# Substitutions in a minibinder against a bacterial metallopeptidase family protein

The target was a bacterial metallopeptidase family protein, possibly a single domain of it.

Target sequence: MVPSYETMGDWLEEIAQQFPDAFFEELDGGIQLEEQALPDPEFPPGEMYIMGEYCNDMLGRYIVLYYGSFAALLADEDEETWKNEIFATVAHEFTHHMEDFAGLHALDDKDAEFLRQAREE

Starting binder sequence: NHRSLMGPEGWRPPPAEVKRGVRLMLKLFSKEDVIQFLELEIPVVVDDPDDKKELEEFLQEIKEAQ

The predicted pose of the binder on its target:
Amino acid sequence: MVPSYETMGDWLEEIAQQFPDAFFEELDGGIQLEEQALPDPEFPPGEMYIMGEYCNDMLGRYIVLYYGSFAALLADEDEETWKNEIFATVAHEFTHHMEDFAGLHALDDKDAEFLRQAREE
Amino acid sequence: NHRSLMGPEGWRPPPAEVKRGVRLMLKLFSKEDVIQFLELEIPVVVDDPDDKKELEEFLQEIKEAQ
Repeated sequence: MVPSYETMGDWLEEIAQQFPDAFFEELDGGIQLEEQALPDPEFPPGEMYIMGEYCNDMLGRYIVLYYGSFAALLADEDEETWKNEIFATVAHEFTHHMEDFAGLHALDDKDAEFLRQAREE
Repeated sequence: NHRSLMGPEGWRPPPAEVKRGVRLMLKLFSKEDVIQFLELEIPVVVDDPDDKKELEEFLQEIKEAQ
């Protein structure tokens, strides 16, 4: 049975609580769950889906997961698989958030020397 | 904006990408928070045994560093 949008929302809330509170710093819009699927237009229909997205725009910084994409790819999978994929997607989007956040600090802080040293390679 | 893609086979980030993210986290967050996160991440997002071993060794290096 394919879990509902509401069930995925409950799982997402549980999973988000596993992340340290500090990770949500500067994530103004938090983690949002959209109902629609978002297929990748550069691939044939039904093959590649956008599972999540890290956004940084006029609304601030936020993460979006697409329930319809999960349902399309994971319809025959069990609860453990759904939860693992939700975690993996959220974790990946947090990596983008942290890269963005680190860039802000590097521009405003003496820690820019770490980045300069990486460029010498 | 950055988007995460998945096909039917399930794609996972390579260890180098995971390590890069963790190194950035260590600049921003406490070592304890980063260890907690990586301990949760490894069993969930890493299926390849060689990649898992590589990331577990990296985790151990973080734990042993001051």

All structures and outcomes here were computed, and none was measured in an experiment.

## p.Phe29Trp + p.Phe37Asp

With p.Phe29Trp + p.Phe37Asp, predicted binding was far weaker than for the starting sequence. Binder loop residue Phe29 had rested against target Ala22, Phe23 and Met98, and Phe37, in the second helix, against target Phe19, Phe23 and Ala91. The variant could not be placed reliably. Burying aspartate in this hydrophobic patch was probably costly, although the bulkier tryptophan may have contributed.

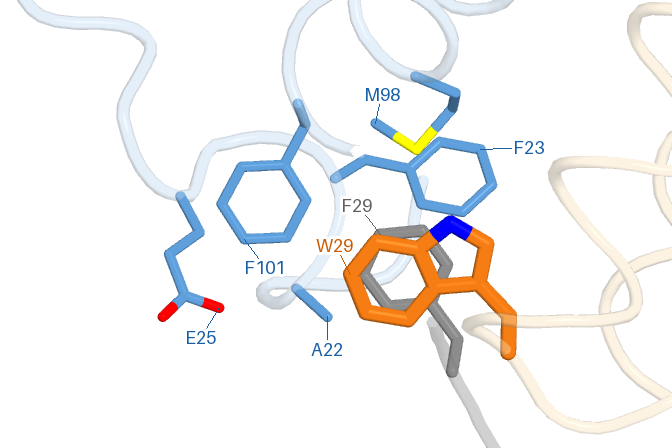
Close-up of p.Phe29Trp, with the old side chain gray, the new one orange and target residues, including Ala22, Phe23 and Met98, blue. These views use one predicted model apiece and draw its polar contacts as dashes; some don't hold up in repeat predictions, and the text doesn't count them.

## p.Met6Arg + p.Val44Trp

The p.Met6Arg + p.Val44Trp design ranked lower than the parent sequence, meaning the best design so far. In the binder's strand, Met6 had paired with the backbone of target Tyr49 and touched Met51, Leu73 and Glu85. Binder Val44, in the second helix, had met target Asn84 and Phe87. Without a dependable pose, neither the added charge nor the added bulk could be singled out.

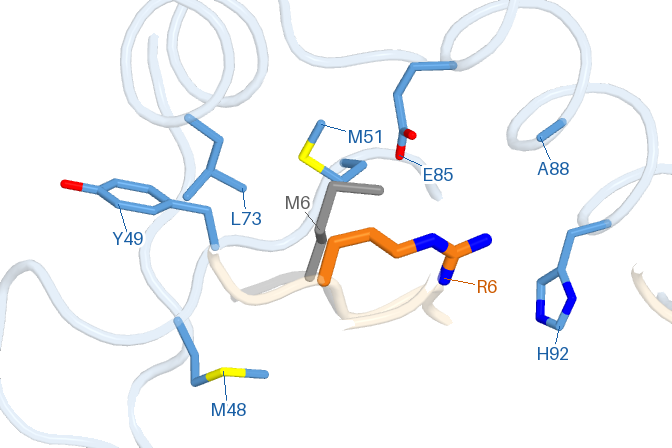
The p.Met6Arg site, with target Tyr49, Met51, Leu73 and Glu85.

## p.Asn1Asp + p.Phe37Leu

Combining p.Asn1Asp + p.Phe37Leu weakened predicted binding and left the pose uncertain. The binder's terminal Asn1 had hydrogen-bonded to target Glu53, which aspartate might repel. Leucine at binder position 37 stayed hydrophobic but may have covered target Phe19 and Phe23 less fully than the aromatic ring.

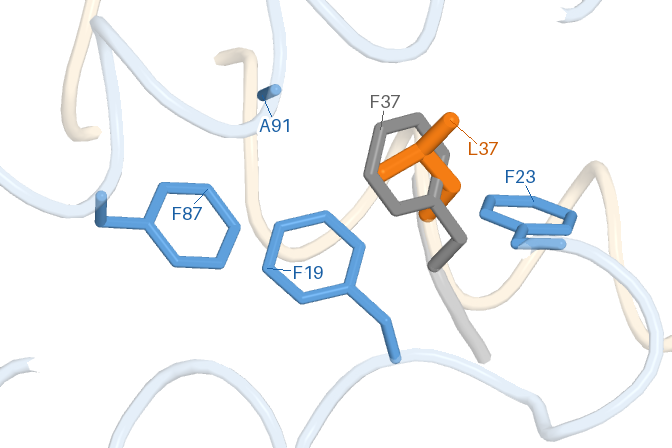
View of p.Phe37Leu among target Phe19, Phe23, Phe87 and Ala91.

## p.Asn1Phe + p.Leu40Phe

The pair p.Asn1Phe + p.Leu40Phe came out behind in the prediction, with no trustworthy placement. A phenylalanine side chain could not reproduce the hydrogen bonds from binder Asn1 to target Glu53 and the Asn56 backbone. In the second helix, a ring replacing Leu40 may also have crowded target Gln18 and Phe87.

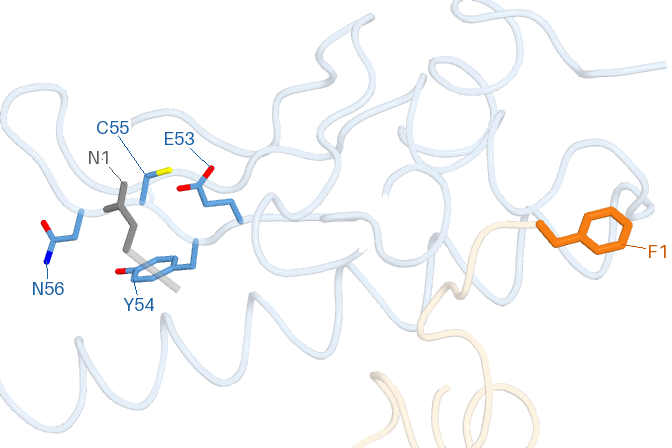
The p.Asn1Phe variant laid onto the earlier design's pose, beside target Glu53, Cys55 and Asn56.

## p.Leu5Glu

Predicted binding was essentially unchanged by p.Leu5Glu, which was not kept. Like leucine, glutamate at this strand position lay against target Asp40, Met48 and Ile50, despite bringing a like charge close to Asp40. Its methylene groups may have preserved enough of the packing.

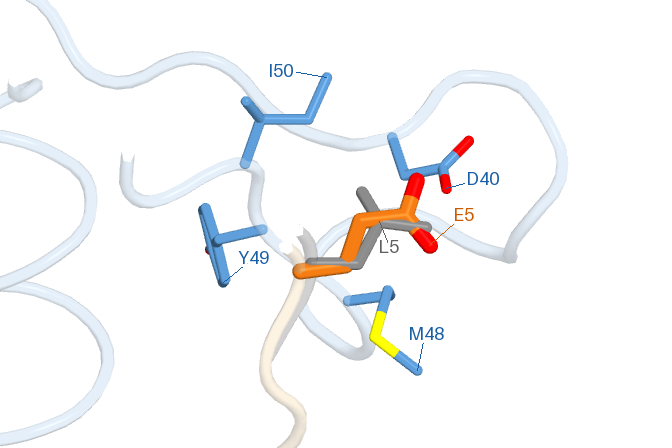
Close-up of p.Leu5Glu with target Asp40, Met48 and Ile50.

## p.Asn1Arg + p.His2Thr

The p.Asn1Arg + p.His2Thr design ranked about level with the parent sequence, which stayed in place. Binder Arg1 exchanged asparagine's hydrogen bonds for salt bridges to target Glu53 and Asp57. In the strand, Thr2 kept the backbone bond to target Tyr54 and the contact with His96, but lost the packing against Tyr54. Gains and losses may have cancelled.

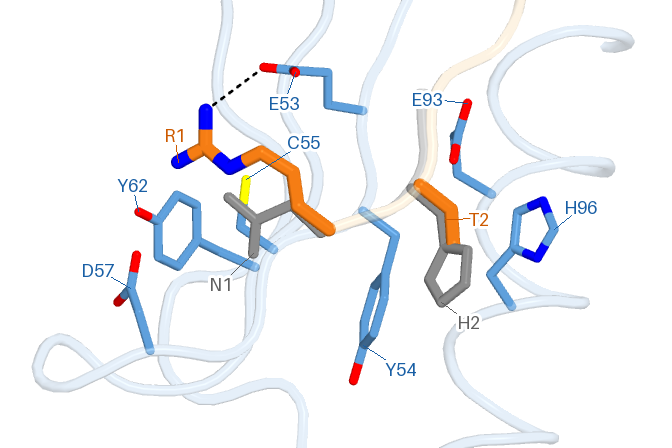
The p.Asn1Arg + p.His2Thr sites, with target Glu53, Tyr54, Asp57 and His96.

## p.Pro8Lys + p.Glu41Tyr

With p.Pro8Lys + p.Glu41Tyr, predicted binding was stronger, and this design became the parent sequence. Binder loop position 8 only grazed the target before and after. In the second helix, Glu41 had touched target Phe87, whereas Tyr41 also reached Ala91, and binder Val45 gained contact with Phe87. An aromatic ring plausibly suited this hydrophobic surface better than a carboxylate, though neither substitution was tested alone.

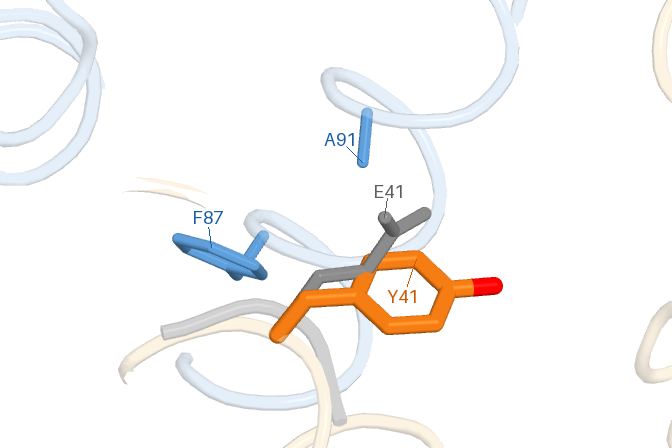
View of p.Glu41Tyr beside target Phe87 and Ala91.

## p.Leu40Val

The p.Leu40Val design ranked higher and was carried forward. The shorter side chain gave up target Gln18 but retained Phe87, and binder Phe37, a helical turn away, now touched Phe87 too. Valine may have left room for its neighbours to settle around that ring.

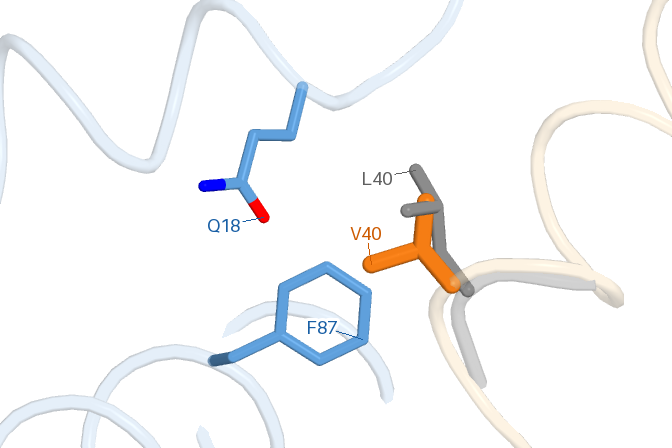
Close-up of p.Leu40Val with target Gln18 and Phe87.

## p.Gln36Ile

Introducing p.Gln36Ile put the design behind in the prediction. In the binder's second helix, Gln36 had brushed target Gln18 and Pro20, while Ile36 made no lasting contact. Binder Lys8 gained contact with target Leu73. These small differences did not clearly explain the decline.

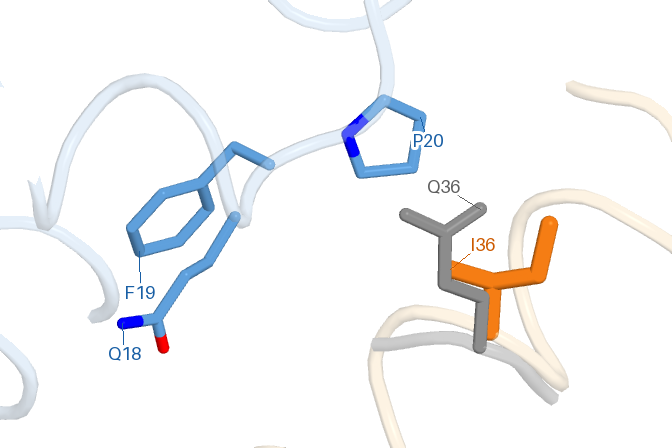
The p.Gln36Ile site, with target Gln18, Phe19 and Pro20.

## p.Leu28Met

Predicted binding was weaker with p.Leu28Met. Both side chains reached from the binder's first helix to target Met98, Phe101 and Ala102, so the contacts offered no explanation. Branched, less flexible leucine may simply have fitted better.

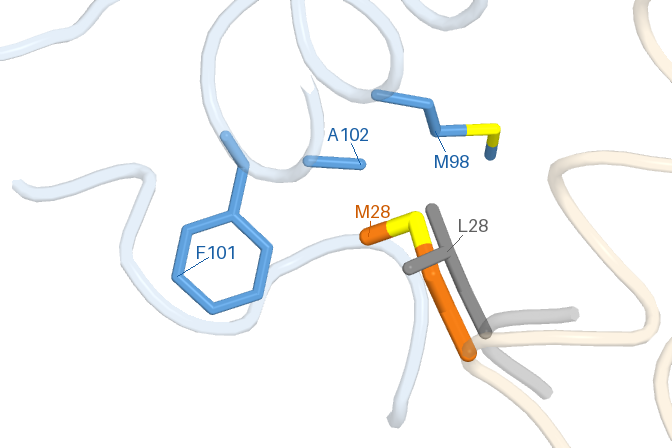
View of p.Leu28Met with target Met98, Phe101 and Ala102.

## p.Arg3Met

The p.Arg3Met design ranked about the same and was not adopted. Methionine preserved this strand position's packing against target Ile50 and Glu53 but lost the salt bridge to Glu53, suggesting that the charge pair added little.

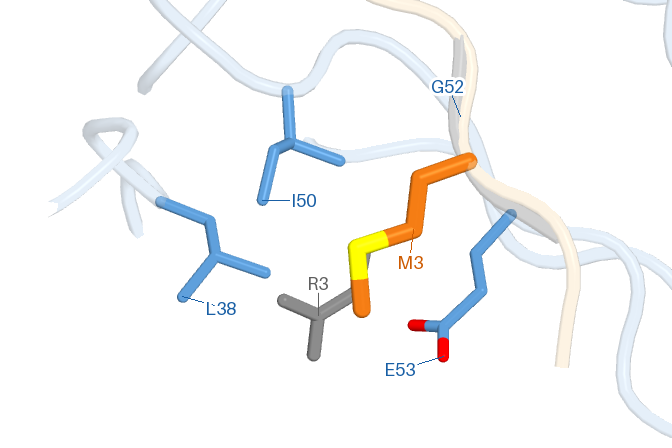
Close-up of p.Arg3Met beside target Ile50 and Glu53.

## p.Trp11Glu + p.Phe29Val

The pair p.Trp11Glu + p.Phe29Val came out ahead in the prediction and joined the parent sequence. Binder loop position 11 had no persistent target contact in either form. Val29 kept target Ala22 and Phe23 but lost Met98. Binder Met25 also lost Met98, while binder Gln36 settled against target Pro20. The smaller valine may have let the helices seat differently, but an indirect effect of Glu11 could not be excluded.

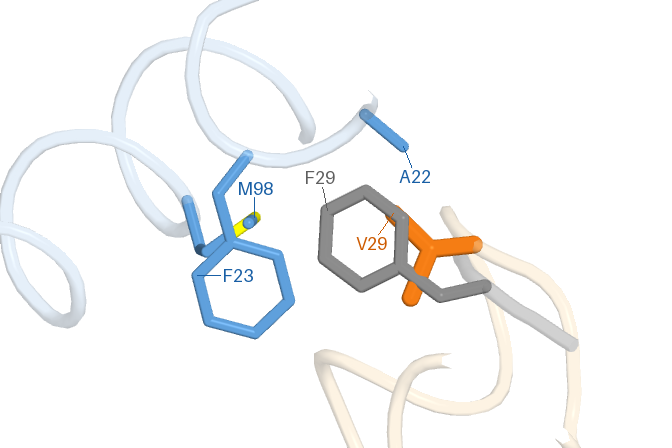
The p.Phe29Val site, with target Ala22, Phe23 and Met98.

## p.Arg12Lys

With p.Arg12Lys, the design ranked far lower. Lysine retained this loop position's salt bridge to target Glu85, although binder Gln36 lost its packing against target Pro20. The contacts hardly accounted for so large a drop. Arginine's broad guanidinium group may have provided a hydrogen-bonding geometry that lysine could not.

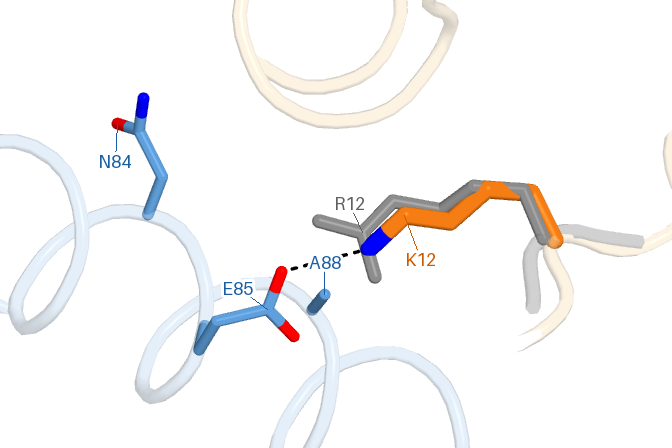
View of p.Arg12Lys with target Asn84, Glu85 and Ala88.

## p.Val45Lys

Predicted binding became much weaker with p.Val45Lys, and no reliable pose emerged. Val45, in the binder's second helix, had sat against target Phe87 and Ala88. A long, charged side chain was probably hard to accommodate on that nonpolar surface.

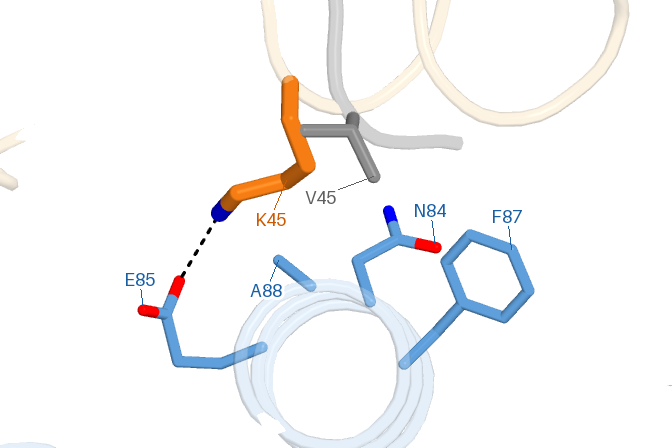
Close-up of p.Val45Lys with target Asn84, Glu85, Phe87 and Ala88.

## p.Met6Trp + p.Lys27Leu

The p.Met6Trp + p.Lys27Leu design fell behind in the prediction. Binder Trp6 kept target Met51 but traded Leu73 and Glu85 for Thr89 and His92, and lost the backbone bond to Tyr49. Binder Ser4 gained packing against target His92. Position 27, in the first helix, had no stable contact before or after, making disturbed strand pairing the likelier, though unproven, cause.

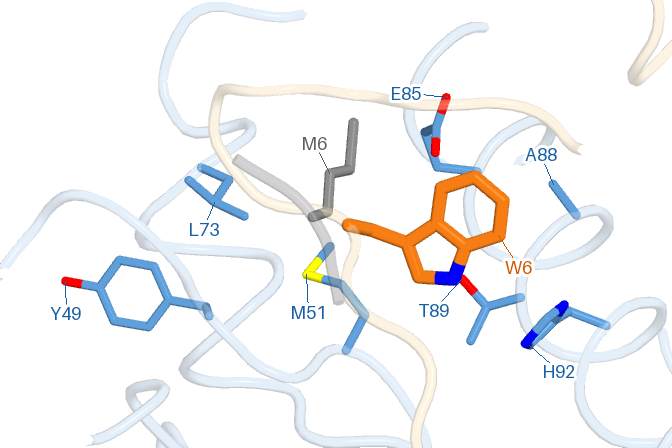
The p.Met6Trp site, with target Tyr49, Met51, Thr89 and His92.

## p.Met6Ile + p.Leu28Glu

Together, p.Met6Ile + p.Leu28Glu ranked far below the parent sequence. Binder Ile6 lost the backbone bond and only skimmed target Tyr49 and Met51. Binder Glu28 kept target Phe101 and hydrogen-bonded to His105, but gave up Met98 and Ala102. Binder Met25 replaced Leu24 against target Met98, and binder Gln36 lost target Pro20. Both a branched residue at position 6 and a charge at position 28 may have spoiled the packing.

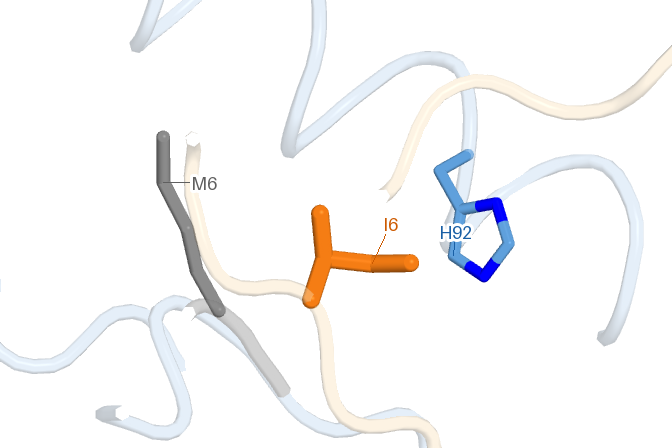
View of p.Met6Ile near target His92, with the old binder laid onto the new pose.

## p.Leu5Asp + p.Met6Tyr

For p.Leu5Asp + p.Met6Tyr, predicted binding was far weaker. The pose shifted, neither new strand residue held a target contact, and binder Asn1 lost target Glu53 and Cys55. Aspartate, shorter than the tolerated glutamate and less suited to strands, may have combined with the bulky tyrosine to unseat this segment.

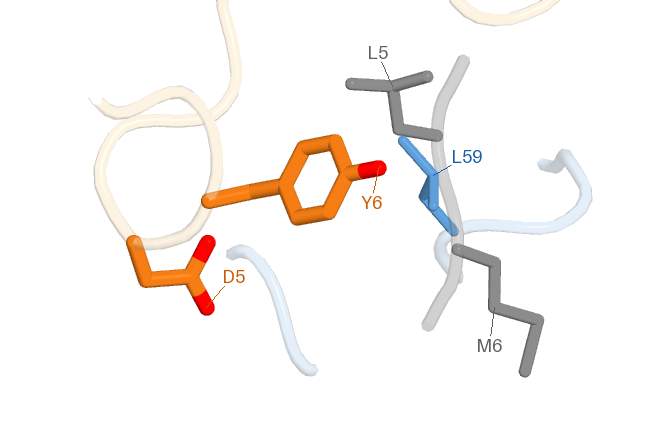
The p.Leu5Asp + p.Met6Tyr sites and target Leu59, with the old binder laid onto the new pose.

## p.Pro8Lys + p.Trp11Glu + p.Phe29Val + p.Leu40Val + p.Glu41Tyr

The best design overall carried these five substitutions. It ranked far higher than the starting sequence, and its interface was predicted with confidence.

Final binder sequence: NHRSLMGKEGERPPPAEVKRGVRLMLKLVSKEDVIQFLEVYIPVVVDDPDDKKELEEFLQEIKEAQ

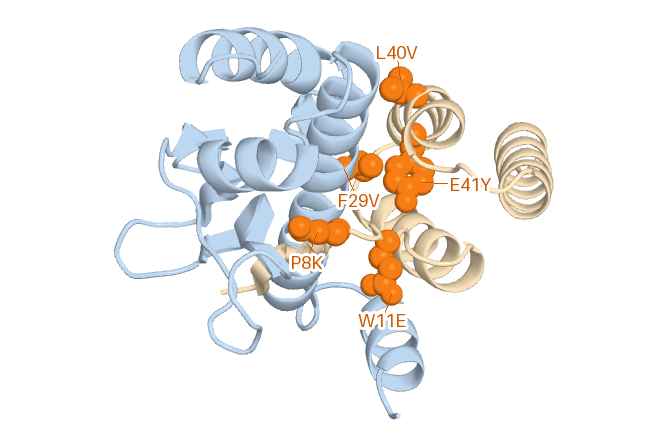
The whole final complex, with the target pale blue, the binder pale orange and the side chains that differ from the start as orange spheres.

The predictions favored a binder strand whose His2, Ser4 and Met6 paired with the backbone of target Tyr54, Gly52, Met51 and Tyr49. Flexible, unbranched methionine appeared to suit position 6: every design replacing it ranked lower, although each carried a second substitution. Binder positions 1, 2, 3 and 5 tolerated some changes without benefit.

In the binder's second helix, the predictions favored hydrophobic coverage of target Phe19, Phe23, Phe87, Ala88 and Ala91, using aromatic residues at 37 and 41 and compact valines at 40, 44 and 45. They also favored binder Leu28 against target Met98, Phe101 and Ala102, Gln36 beside target Pro20 and, in combination with Glu11, a small Val29 against target Ala22 and Phe23. Binder Arg12 was strongly preferred to lysine opposite target Glu85, while the salt bridge from binder Arg20 to target Glu99 went untested.

On these predictions, the changes to avoid were new charges at the binder's hydrophobic positions 6, 28, 37 and 45, larger rings at 6, 29, 40 and 44, and even conservative swaps at 12 and 28. Of those charges and rings, only the lysine at 45 was examined on its own.